The surface that this binder covers, on a bacterial TIR domain-containing protein, is built mostly from strands and neighbouring loops. Methionine and aromatic side chains give the strands a hydrophobic face, an adjoining stretch rich in leucine and proline extends it, and charged residues lie around it. The binder is a minibinder of 67 residues.

Target sequence: MRRLFVLVFLLFPFFCSHGEEHIVFYRFGTKDPVAWNQLRKYFVTKGYRISLYDGADNLEEHVENVNRINGLNASLLIAMDYGIGDKNRSMVAVTTAKKGRGNILAIDEVPAVHGAESRELANLVAGTFKKNVMELPLFPLLGVDMPGIFLWVESTPDRSTEVFDKLHDGLQKYLKRGRKNEKQRKGQ

Starting binder sequence: MDKDFYEFFAKVLNKSEYFLEMSDEDLDKLEEQFSKYEGFDPEEFAELKKNYKKFLAKKKKKKKKKK

Backbone model:
Amino acid sequence: MRRLFVLVFLLFPFFCSHGEEHIVFYRFGTKDPVAWNQLRKYFVTKGYRISLYDGADNLEEHVENVNRINGLNASLLIAMDYGIGDKNRSMVAVTTAKKGRGNILAIDEVPAVHGAESRELANLVAGTFKKNVMELPLFPLLGVDMPGIFLWVESTPDRSTEVFDKLHDGLQKYLKRGRKNEKQRKGQ
Amino acid sequence: MDKDFYEFFAKVLNKSEYFLEMSDEDLDKLEEQFSKYEGFDPEEFAELKKNYKKFLAKKKKKKKKKK
């Protein structure tokens, strides 16, 4: 009797952890605590595991952050400048890492390894905001070892849920495609 | 040019946390992207580039003083 219960408990964690996607938000801009708490609560309620990191304005702190972030083995990263204001504006970008200069660590090739996945994520998210993807020499994405995009959003207070819905929809489209590709690889 | 993209770029160009140091070639390529949007003003972008070069010059002076 007790041996059967122990076996069931050992299997239970696999089922619970298998369906949780881990999203890293790398925060830029004002980092308003009320606005970001609403964002975090929204995505936790949708079933995501959320990690928040604050962006750096220097290479040394950025490298420290990115080393911690890369160690999470998360599904993807969104470097995000999110704010509440009087306009509704957005921009989605990917990094042009290969145009970066040599002042940066030897990990500047990492965004190129995830370049196709990052562009796919960016296109799906940008589609929900009815925007095209910008290509920019982005410092926040330097050395990030997972699919990663930059997102700038300003929203009026009454439209913050629309922003979260759009981002969630884009993330779901991307993550469903990732699960489909993994199944095909394993099932062949 | 989407005015939102341009306003964001103008707001953050002189902040260290958003962009790698950009050359004239990088800025020319960005100008080409911005020029695809209605309402782009090349004189306004030229002023933005001028201010960015002043920012880079100030950054280099601070670096020399610390040495």
């Amino acid at each position: 009797m007790r041996r059967l219960f122990v076996l069931v408990f050992l299997l239970f964690p696999f089922f619970c952890s298998h369906g949780e996607e881990h999203i890293v938000f790398y925060r830029f801009g004002t980092k308003d605590p009320v606005a970001w708490n609403q964002l975090r609560k929204y995505f936790v309620t949708k079933g995501y595991r959320i990690s928040l990191y604050d962006g750096a304005d220097n290479l040394e702190e950025h490298v420290e952050n990115v080393n911690r972030i890369n160690g999470l083995n998360a599904s993807l990263l969104i470097a995000m400048d999110y704010g509440i204001g009087d306009k509704n504006r957005s921009m989605v970008a990917v990094t042009t890492a290969k145009k970066g200069r040599g002042n940066i660590l030897a990990i500047d090739e990492v965004p190129a390894v995830h370049g196709a996945e990052s562009r796919e994520l960016a296109n799906l998210v940008a589609g929900t905001f009815k925007k095209n993807v910008m290509e920019l020499p982005l410092f926040p994405l330097l050395g990030v070892d997972m699919p990663g995009i930059f997102l700038w959003v300003e929203s009026t207070p009454d439209r913050s849920t629309e922003v979260f819905d759009k981002l969630h929809d884009g993330l779901q489209k991307y993550l469903k495609r990732g699960r489909k590709n993994e199944k095909q690889r394993k099932g062949q | 040019m989407d005015k939102d993209f341009y306003e964001f770029f103008a707001k953050v160009l002189n902040k260290s946390e958003y962009f790698l140091e950009m050359s004239d070639e990088d800025l020319d390529k960005l100008e080409e992207q911005f020029s695809k949007y209605e309402g782009f003003d090349p004189e306004e972008f030229a002023e933005l580039k001028k201010n960015y070069k002043k920012f880079l010059a100030k950054k280099k002076k601070k670096k020399k003083k610390k040495k």

All structures and binding effects described here are predicted by computation, and none has been measured.

In the starting design, the binder's first helix lays Phe5 and Phe8 on a patch formed by the target's Met91, Met134, Phe150 and Trp152. The binder's acidic Asp2, Asp4 and Glu7 lie by the target's Arg89 and Lys131. In the loop that follows, binder residues Tyr18 and Leu20 form main-chain hydrogen bonds with the target's Phe139 and Pro137. Each variant is made from, and compared with, the best design so far, called the reference, which at first is the starting design.

In the presence of D4L, predicted binding to the target appears greatly diminished. Asp4, in the binder's first helix, rests against the target's Arg89, and with leucine there the model cannot place the binder reliably. A carboxylate plausibly suits this basic surface better than a hydrocarbon does, although there are no new contacts against which to check the idea.

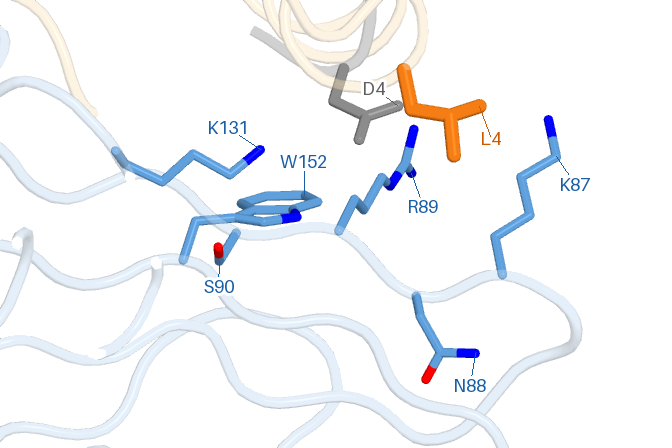
The D4L substitution near the target's Arg89, Lys131 and Trp152, with the old side chain in gray, the new one in orange and target residues in blue. The close-ups each come from a single predicted structure, whose polar contacts are dashed; some don't hold up in repeat predictions, and the text doesn't count them.

By the model's reckoning, the variant with D4I and F5T is a weaker binder than the reference. Ile4 still touches the target's Arg89 but offers it no charge, while the small Thr5 keeps the target's Met134 and loses Met91. New contacts elsewhere, including binder Phe9 with target Leu136 and binder Val12 with target Trp152, do not make up the difference. This pair alone cannot show which substitution is responsible.

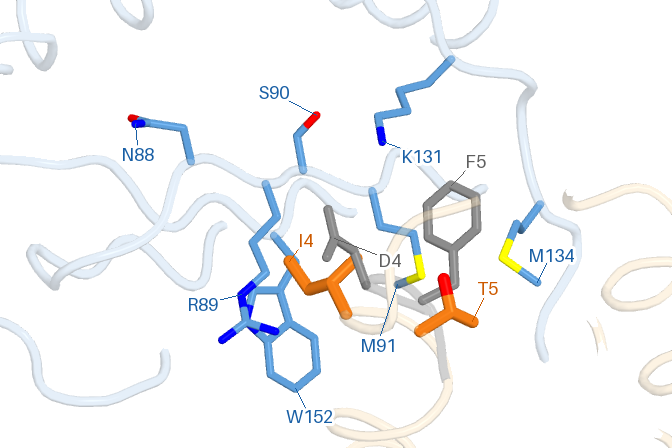
The D4I and F5T substitutions with the target's Arg89, Met91, Lys131 and Met134.

Carrying D4I alone, the binder forms a predicted interaction with the target that is far weaker than that of the reference. No dependable binding geometry emerges, just as with leucine, which again suggests that a hydrophobic residue is a poor neighbour for the target's Arg89. The comparison also implies that F5T softens the harm of D4I, for reasons that remain unclear.

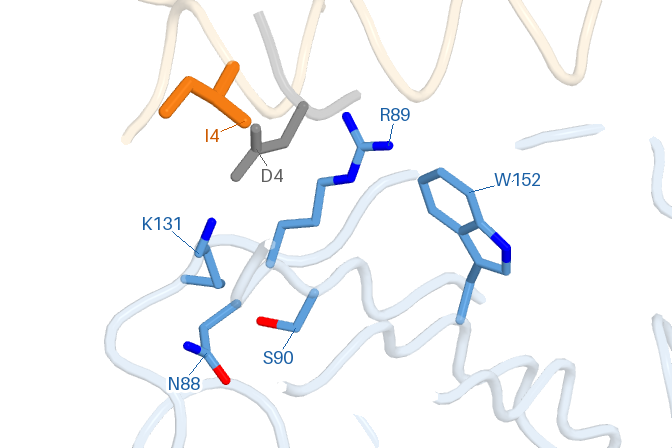
The D4I substitution beside the target's Arg89, Lys131 and Trp152.

With Y18D and Q33R present, modelled binding appears sharply reduced, and the binder's position becomes uncertain. In the reference, the binder's Tyr18 lies against the target's Phe28 and Phe150 and hydrogen-bonds to Asp81 and the backbone of Gly29. Aspartate would remove the ring and bring a negative charge toward the target's Asp81. That is a likely cause, but the change at Gln33, which only grazes the target's Met134 and Glu135 from the binder's second helix, may contribute.

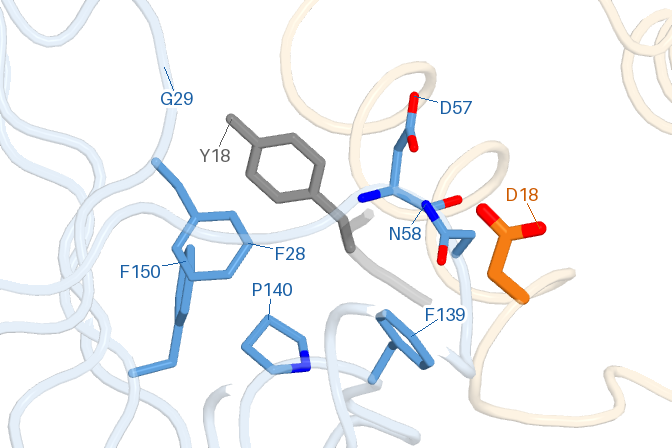
The Y18D substitution, laid onto the earlier design's pose, among the target's Phe28, Gly29, Asp57 and Phe150.

The model rates the variant with E7D and Y18L a weaker binder than the reference. In the binder's first helix, Asp7 preserves the salt bridge to the target's Arg89. Leu18 keeps the main-chain bond to the target's Phe139 and touches Phe28, Pro140 and Phe150, but the hydrogen bonds to Gly29 and Asp81 are gone. Their loss is the more evident explanation, though the two substitutions are not separated.

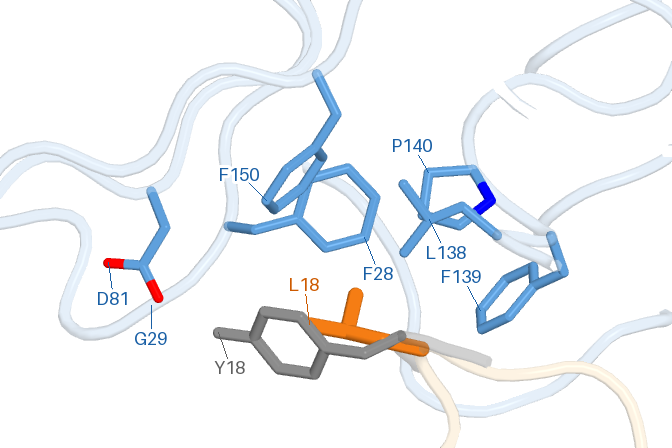
The Y18L substitution with the target's Phe28, Gly29, Asp81, Pro140 and Phe150.

Bearing D4F and F19W, the binder is expected to interact far more weakly than the reference. In the reference, Asp4 meets the target's Arg89, and Phe19 in the binder's loop lies on the target's Leu136 and Leu138, whereas the variant yields no trustworthy arrangement. The result resembles those of the single hydrophobic substitutions at position 4, so it says little about tryptophan at position 19.

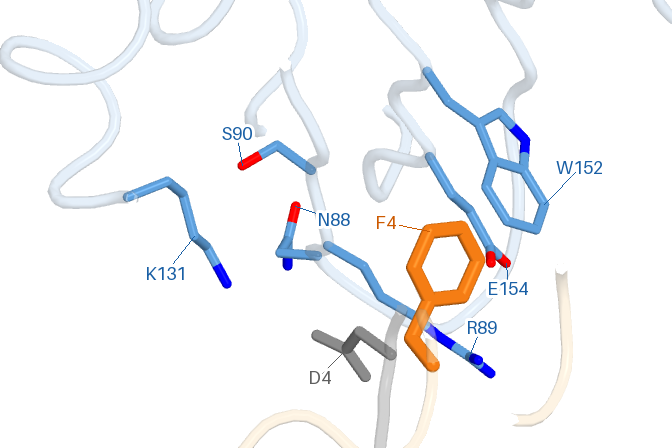
The D4F substitution near the target's Arg89, Lys131, Trp152 and Glu154.

In the presence of Y18W and L30A, computed binding appears diminished, and the complex has no well-defined geometry. Tryptophan is bulkier than tyrosine and lacks its hydroxyl, so it may fit poorly between the target's Phe28, Asp81 and Phe150. Alanine shortens Leu30, a residue of the binder's second helix that only brushes the target's Glu135 and Leu136. Either change could be at fault.

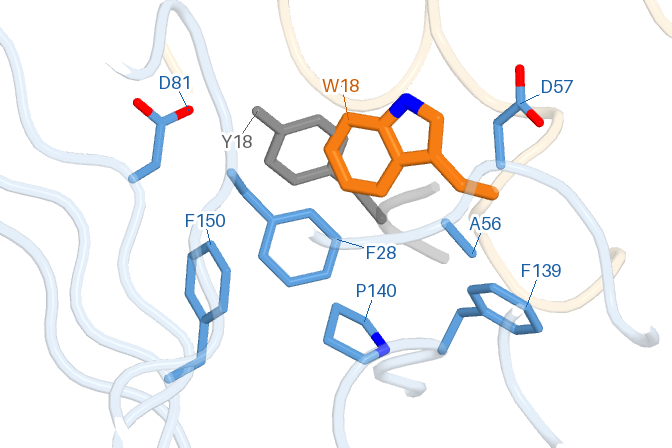
The Y18W substitution, laid onto the earlier design's pose, with the target's Phe28, Asp81, Phe139 and Phe150.

By the model's reckoning, the L30I variant is a stronger binder than the reference. Where leucine hardly reaches the target, Ile30 settles against its Leu136 and Pro137, and the binder's Gln33 gains contact with the target's Glu135. The two side chains are isomers, so the benefit probably comes from shape, with branching nearer the backbone suiting this hydrophobic ridge. L30I is carried forward in the new reference.

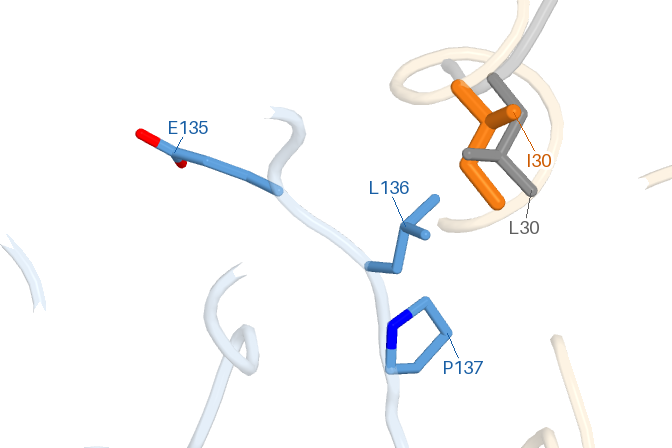
The L30I substitution beside the target's Glu135, Leu136 and Pro137.

Carrying F8W and V12N, the binder forms a modelled interaction that is stronger than that of the reference. Trp8 meets the same target residues as phenylalanine, namely Met91, Phe150 and Trp152, and its larger ring may cover them more fully. Position 12, a helical turn away, makes no lasting target contact as either valine or asparagine. The binder's loop also adjusts, with Phe19 exchanging the target's Leu138 for Pro137 and Glu17 leaving the target's Phe28. Neither substitution can be credited alone, and both join L30I in the reference.

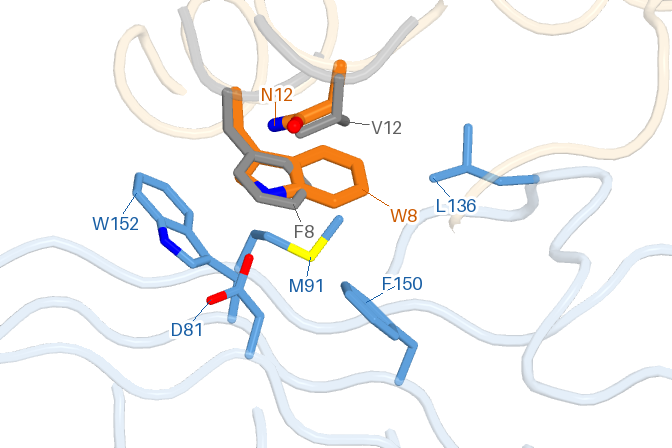
The F8W and V12N substitutions with the target's Met91, Leu136, Phe150 and Trp152.

With Q33K in place, predicted binding appears reduced. In the current reference, the binder's Gln33 lies against the target's Met134 and Glu135 and hydrogen-bonds to the backbone of Glu135. Lysine keeps only Met134 and forms no salt bridge with the glutamate. The binder's Ser16, Phe19 and Phe34 also lose contacts with the target's Asp57, Pro137 and Met134 respectively, so the cost may reflect a wider disturbance than one missing bond.

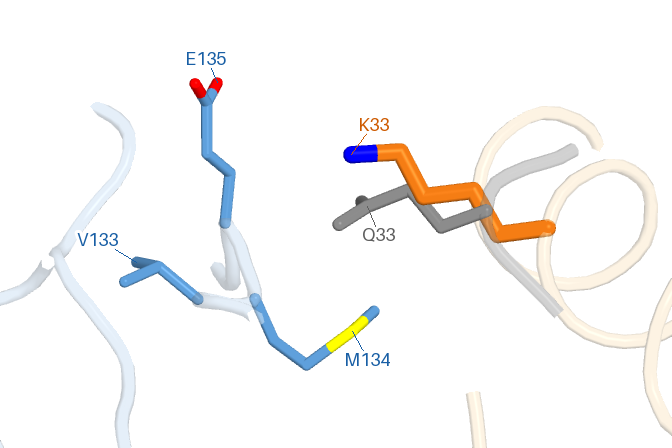
The Q33K substitution next to the target's Val133, Met134 and Glu135.

The model judges the variant with D4E and F9N a much weaker binder than the reference. The binder's Asp4 by now forms a salt bridge with the target's Lys131 as well as touching Arg89, and Glu4 retains both while reaching the target's Trp152. Binder position 9 only skims the target's Leu136 before and after. The contacts therefore do not explain the loss. The longer acid may fit less well, or Phe9 may support the binder's own fold.

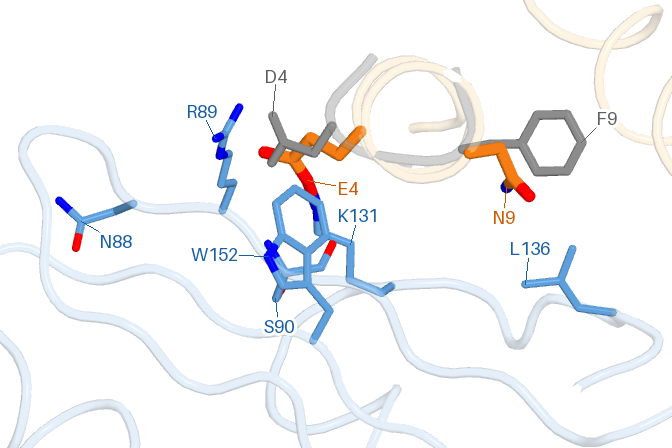
The D4E and F9N substitutions with the target's Arg89, Lys131, Leu136 and Trp152.

Bearing F5T and Q33M, the binder forms a predicted interaction that roughly matches that of the reference, which is retained. Thr5 here touches both Met91 and Met134 of the target, as phenylalanine does. Met33 keeps the target's Met134 but gives up Glu135 and its backbone hydrogen bond, while the binder's Leu20 gains the target's Leu138. Neither the ring at position 5 nor that bond seems indispensable, although opposing effects could be cancelling.

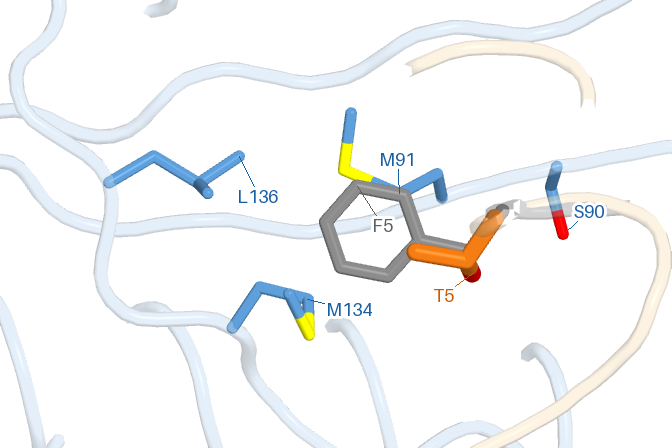
The F5T substitution near the target's Met91, Met134 and Leu136.

In the presence of D2E, computed binding appears essentially unaffected, and the reference stands. Asp2, near the binder's amino terminus, forms a salt bridge with the target's Lys131, whereas Glu2 holds no steady contact. The ion pair seems to contribute little, as is common where water competes for charges on a mobile chain end.

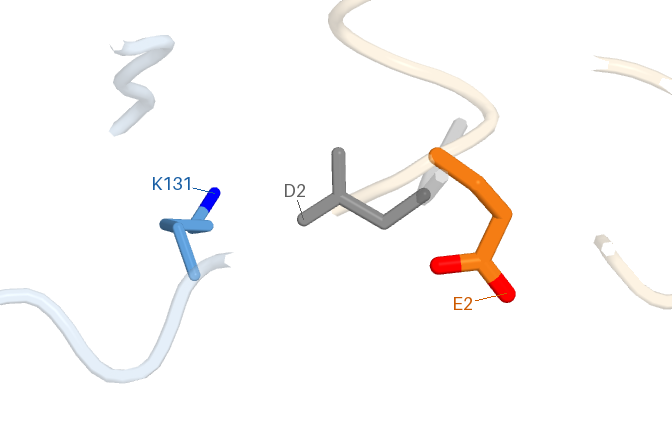
The D2E substitution and the target's Lys131.

By the model's estimate, the variant with Y18F and Q33Y is a weaker binder than the reference. Phe18 keeps the ring contacts with the target's Phe28 and Phe150 and the main-chain bond to Phe139, but without a hydroxyl it loses the bonds to Gly29 and Asp81. The binder's Glu17 and Trp8 take up those partners, evidently without full compensation. Tyr33 keeps the target's Met134 but loses Glu135, and several contacts elsewhere lapse. The result fits a role for the Tyr18 hydroxyl without isolating it.

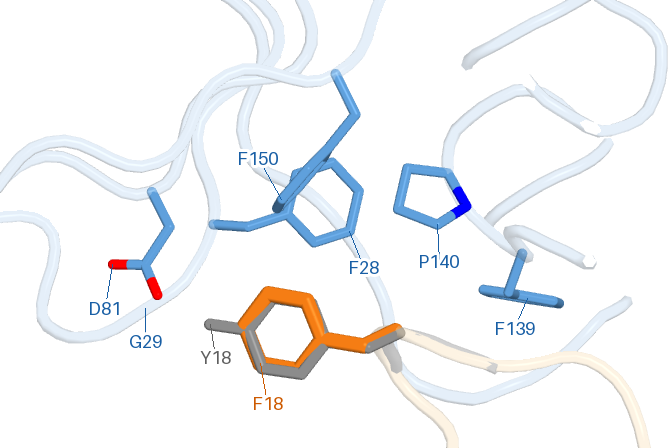
The Y18F substitution among the target's Phe28, Gly29, Asp81 and Phe150.

Carrying Y37E, the binder is predicted to interact about as strongly as the reference, and the substitution is not kept. Binder position 37 scarcely reaches the target's Asn132 with either side chain, which probably explains why so large a chemical change matters so little. The binder's Asp2 stops packing against the target's Lys131, again at no evident cost.

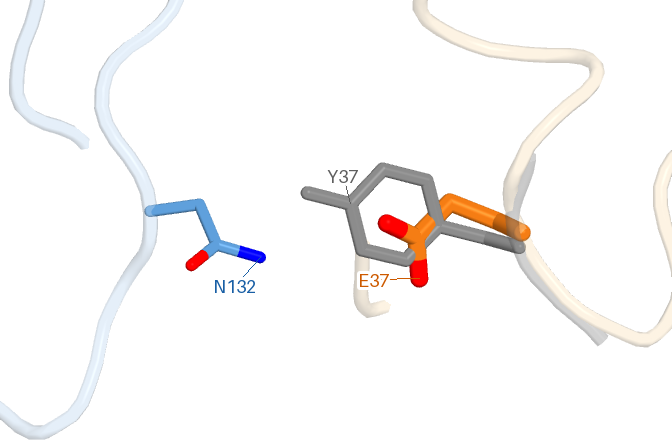
The Y37E substitution beside the target's Asn132.

With M1I present, modelled binding appears about the same, leaving the reference unchanged. Isoleucine at the binder's first position rests on the target's Met134 as methionine does, suggesting that either hydrophobic side chain serves. The hydrogen bond from the binder's Ser16 to the backbone of the target's Asp57 disappears without a clear penalty.

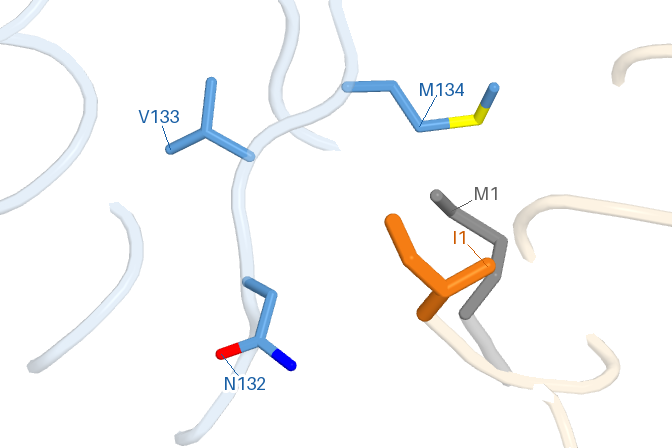
The M1I substitution with the target's Asn132, Val133 and Met134.

The best design overall carries F8W, V12N and L30I. It is predicted to bind far better than the starting design, and its interface is modelled with confidence.

Final binder sequence: MDKDFYEWFAKNLNKSEYFLEMSDEDLDKIEEQFSKYEGFDPEEFAELKKNYKKFLAKKKKKKKKKK

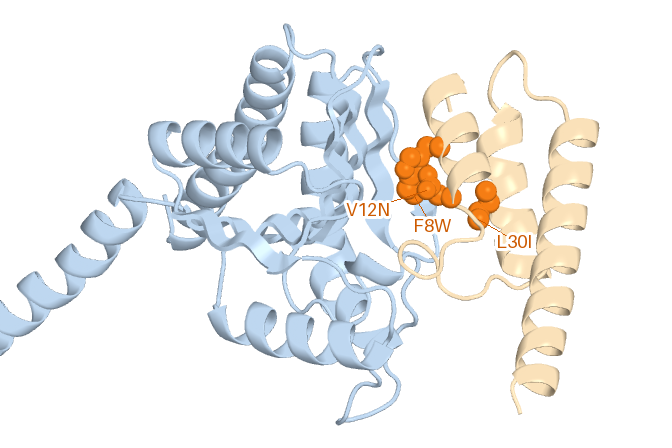
The whole final complex, with the target in pale blue, the binder in pale orange and the side chains changed by F8W, V12N and L30I as orange spheres.

The predictions favor a binder that fits this target's hydrophobic face closely while preserving the polar contacts around it. They favor isoleucine at binder position 30, against the target's Leu136, and tryptophan at position 8, over Met91, Phe150 and Trp152, the latter assessed only together with the binder's Asn12. In the binder's loop, Phe19 and Leu20 lie along the target around Pro137, and tyrosine is preferred at position 18, offering a ring to the target's Phe28 and Phe150 and a hydroxyl to Gly29 and Asp81. Every replacement of that tyrosine fares worse, though each comes with a second substitution. Aspartate is favored at binder position 4, facing the target's Arg89 and Lys131, and glutamine suits position 33, beside Met134 and Glu135. Binder positions 1, 2 and 37 tolerate the changes tried, as does position 5 when threonine is paired with Met33. The changes to avoid, by these predictions, are hydrophobic residues at position 4, the pairing of D4E with F9N, lysine at position 33 and the loss of Tyr18.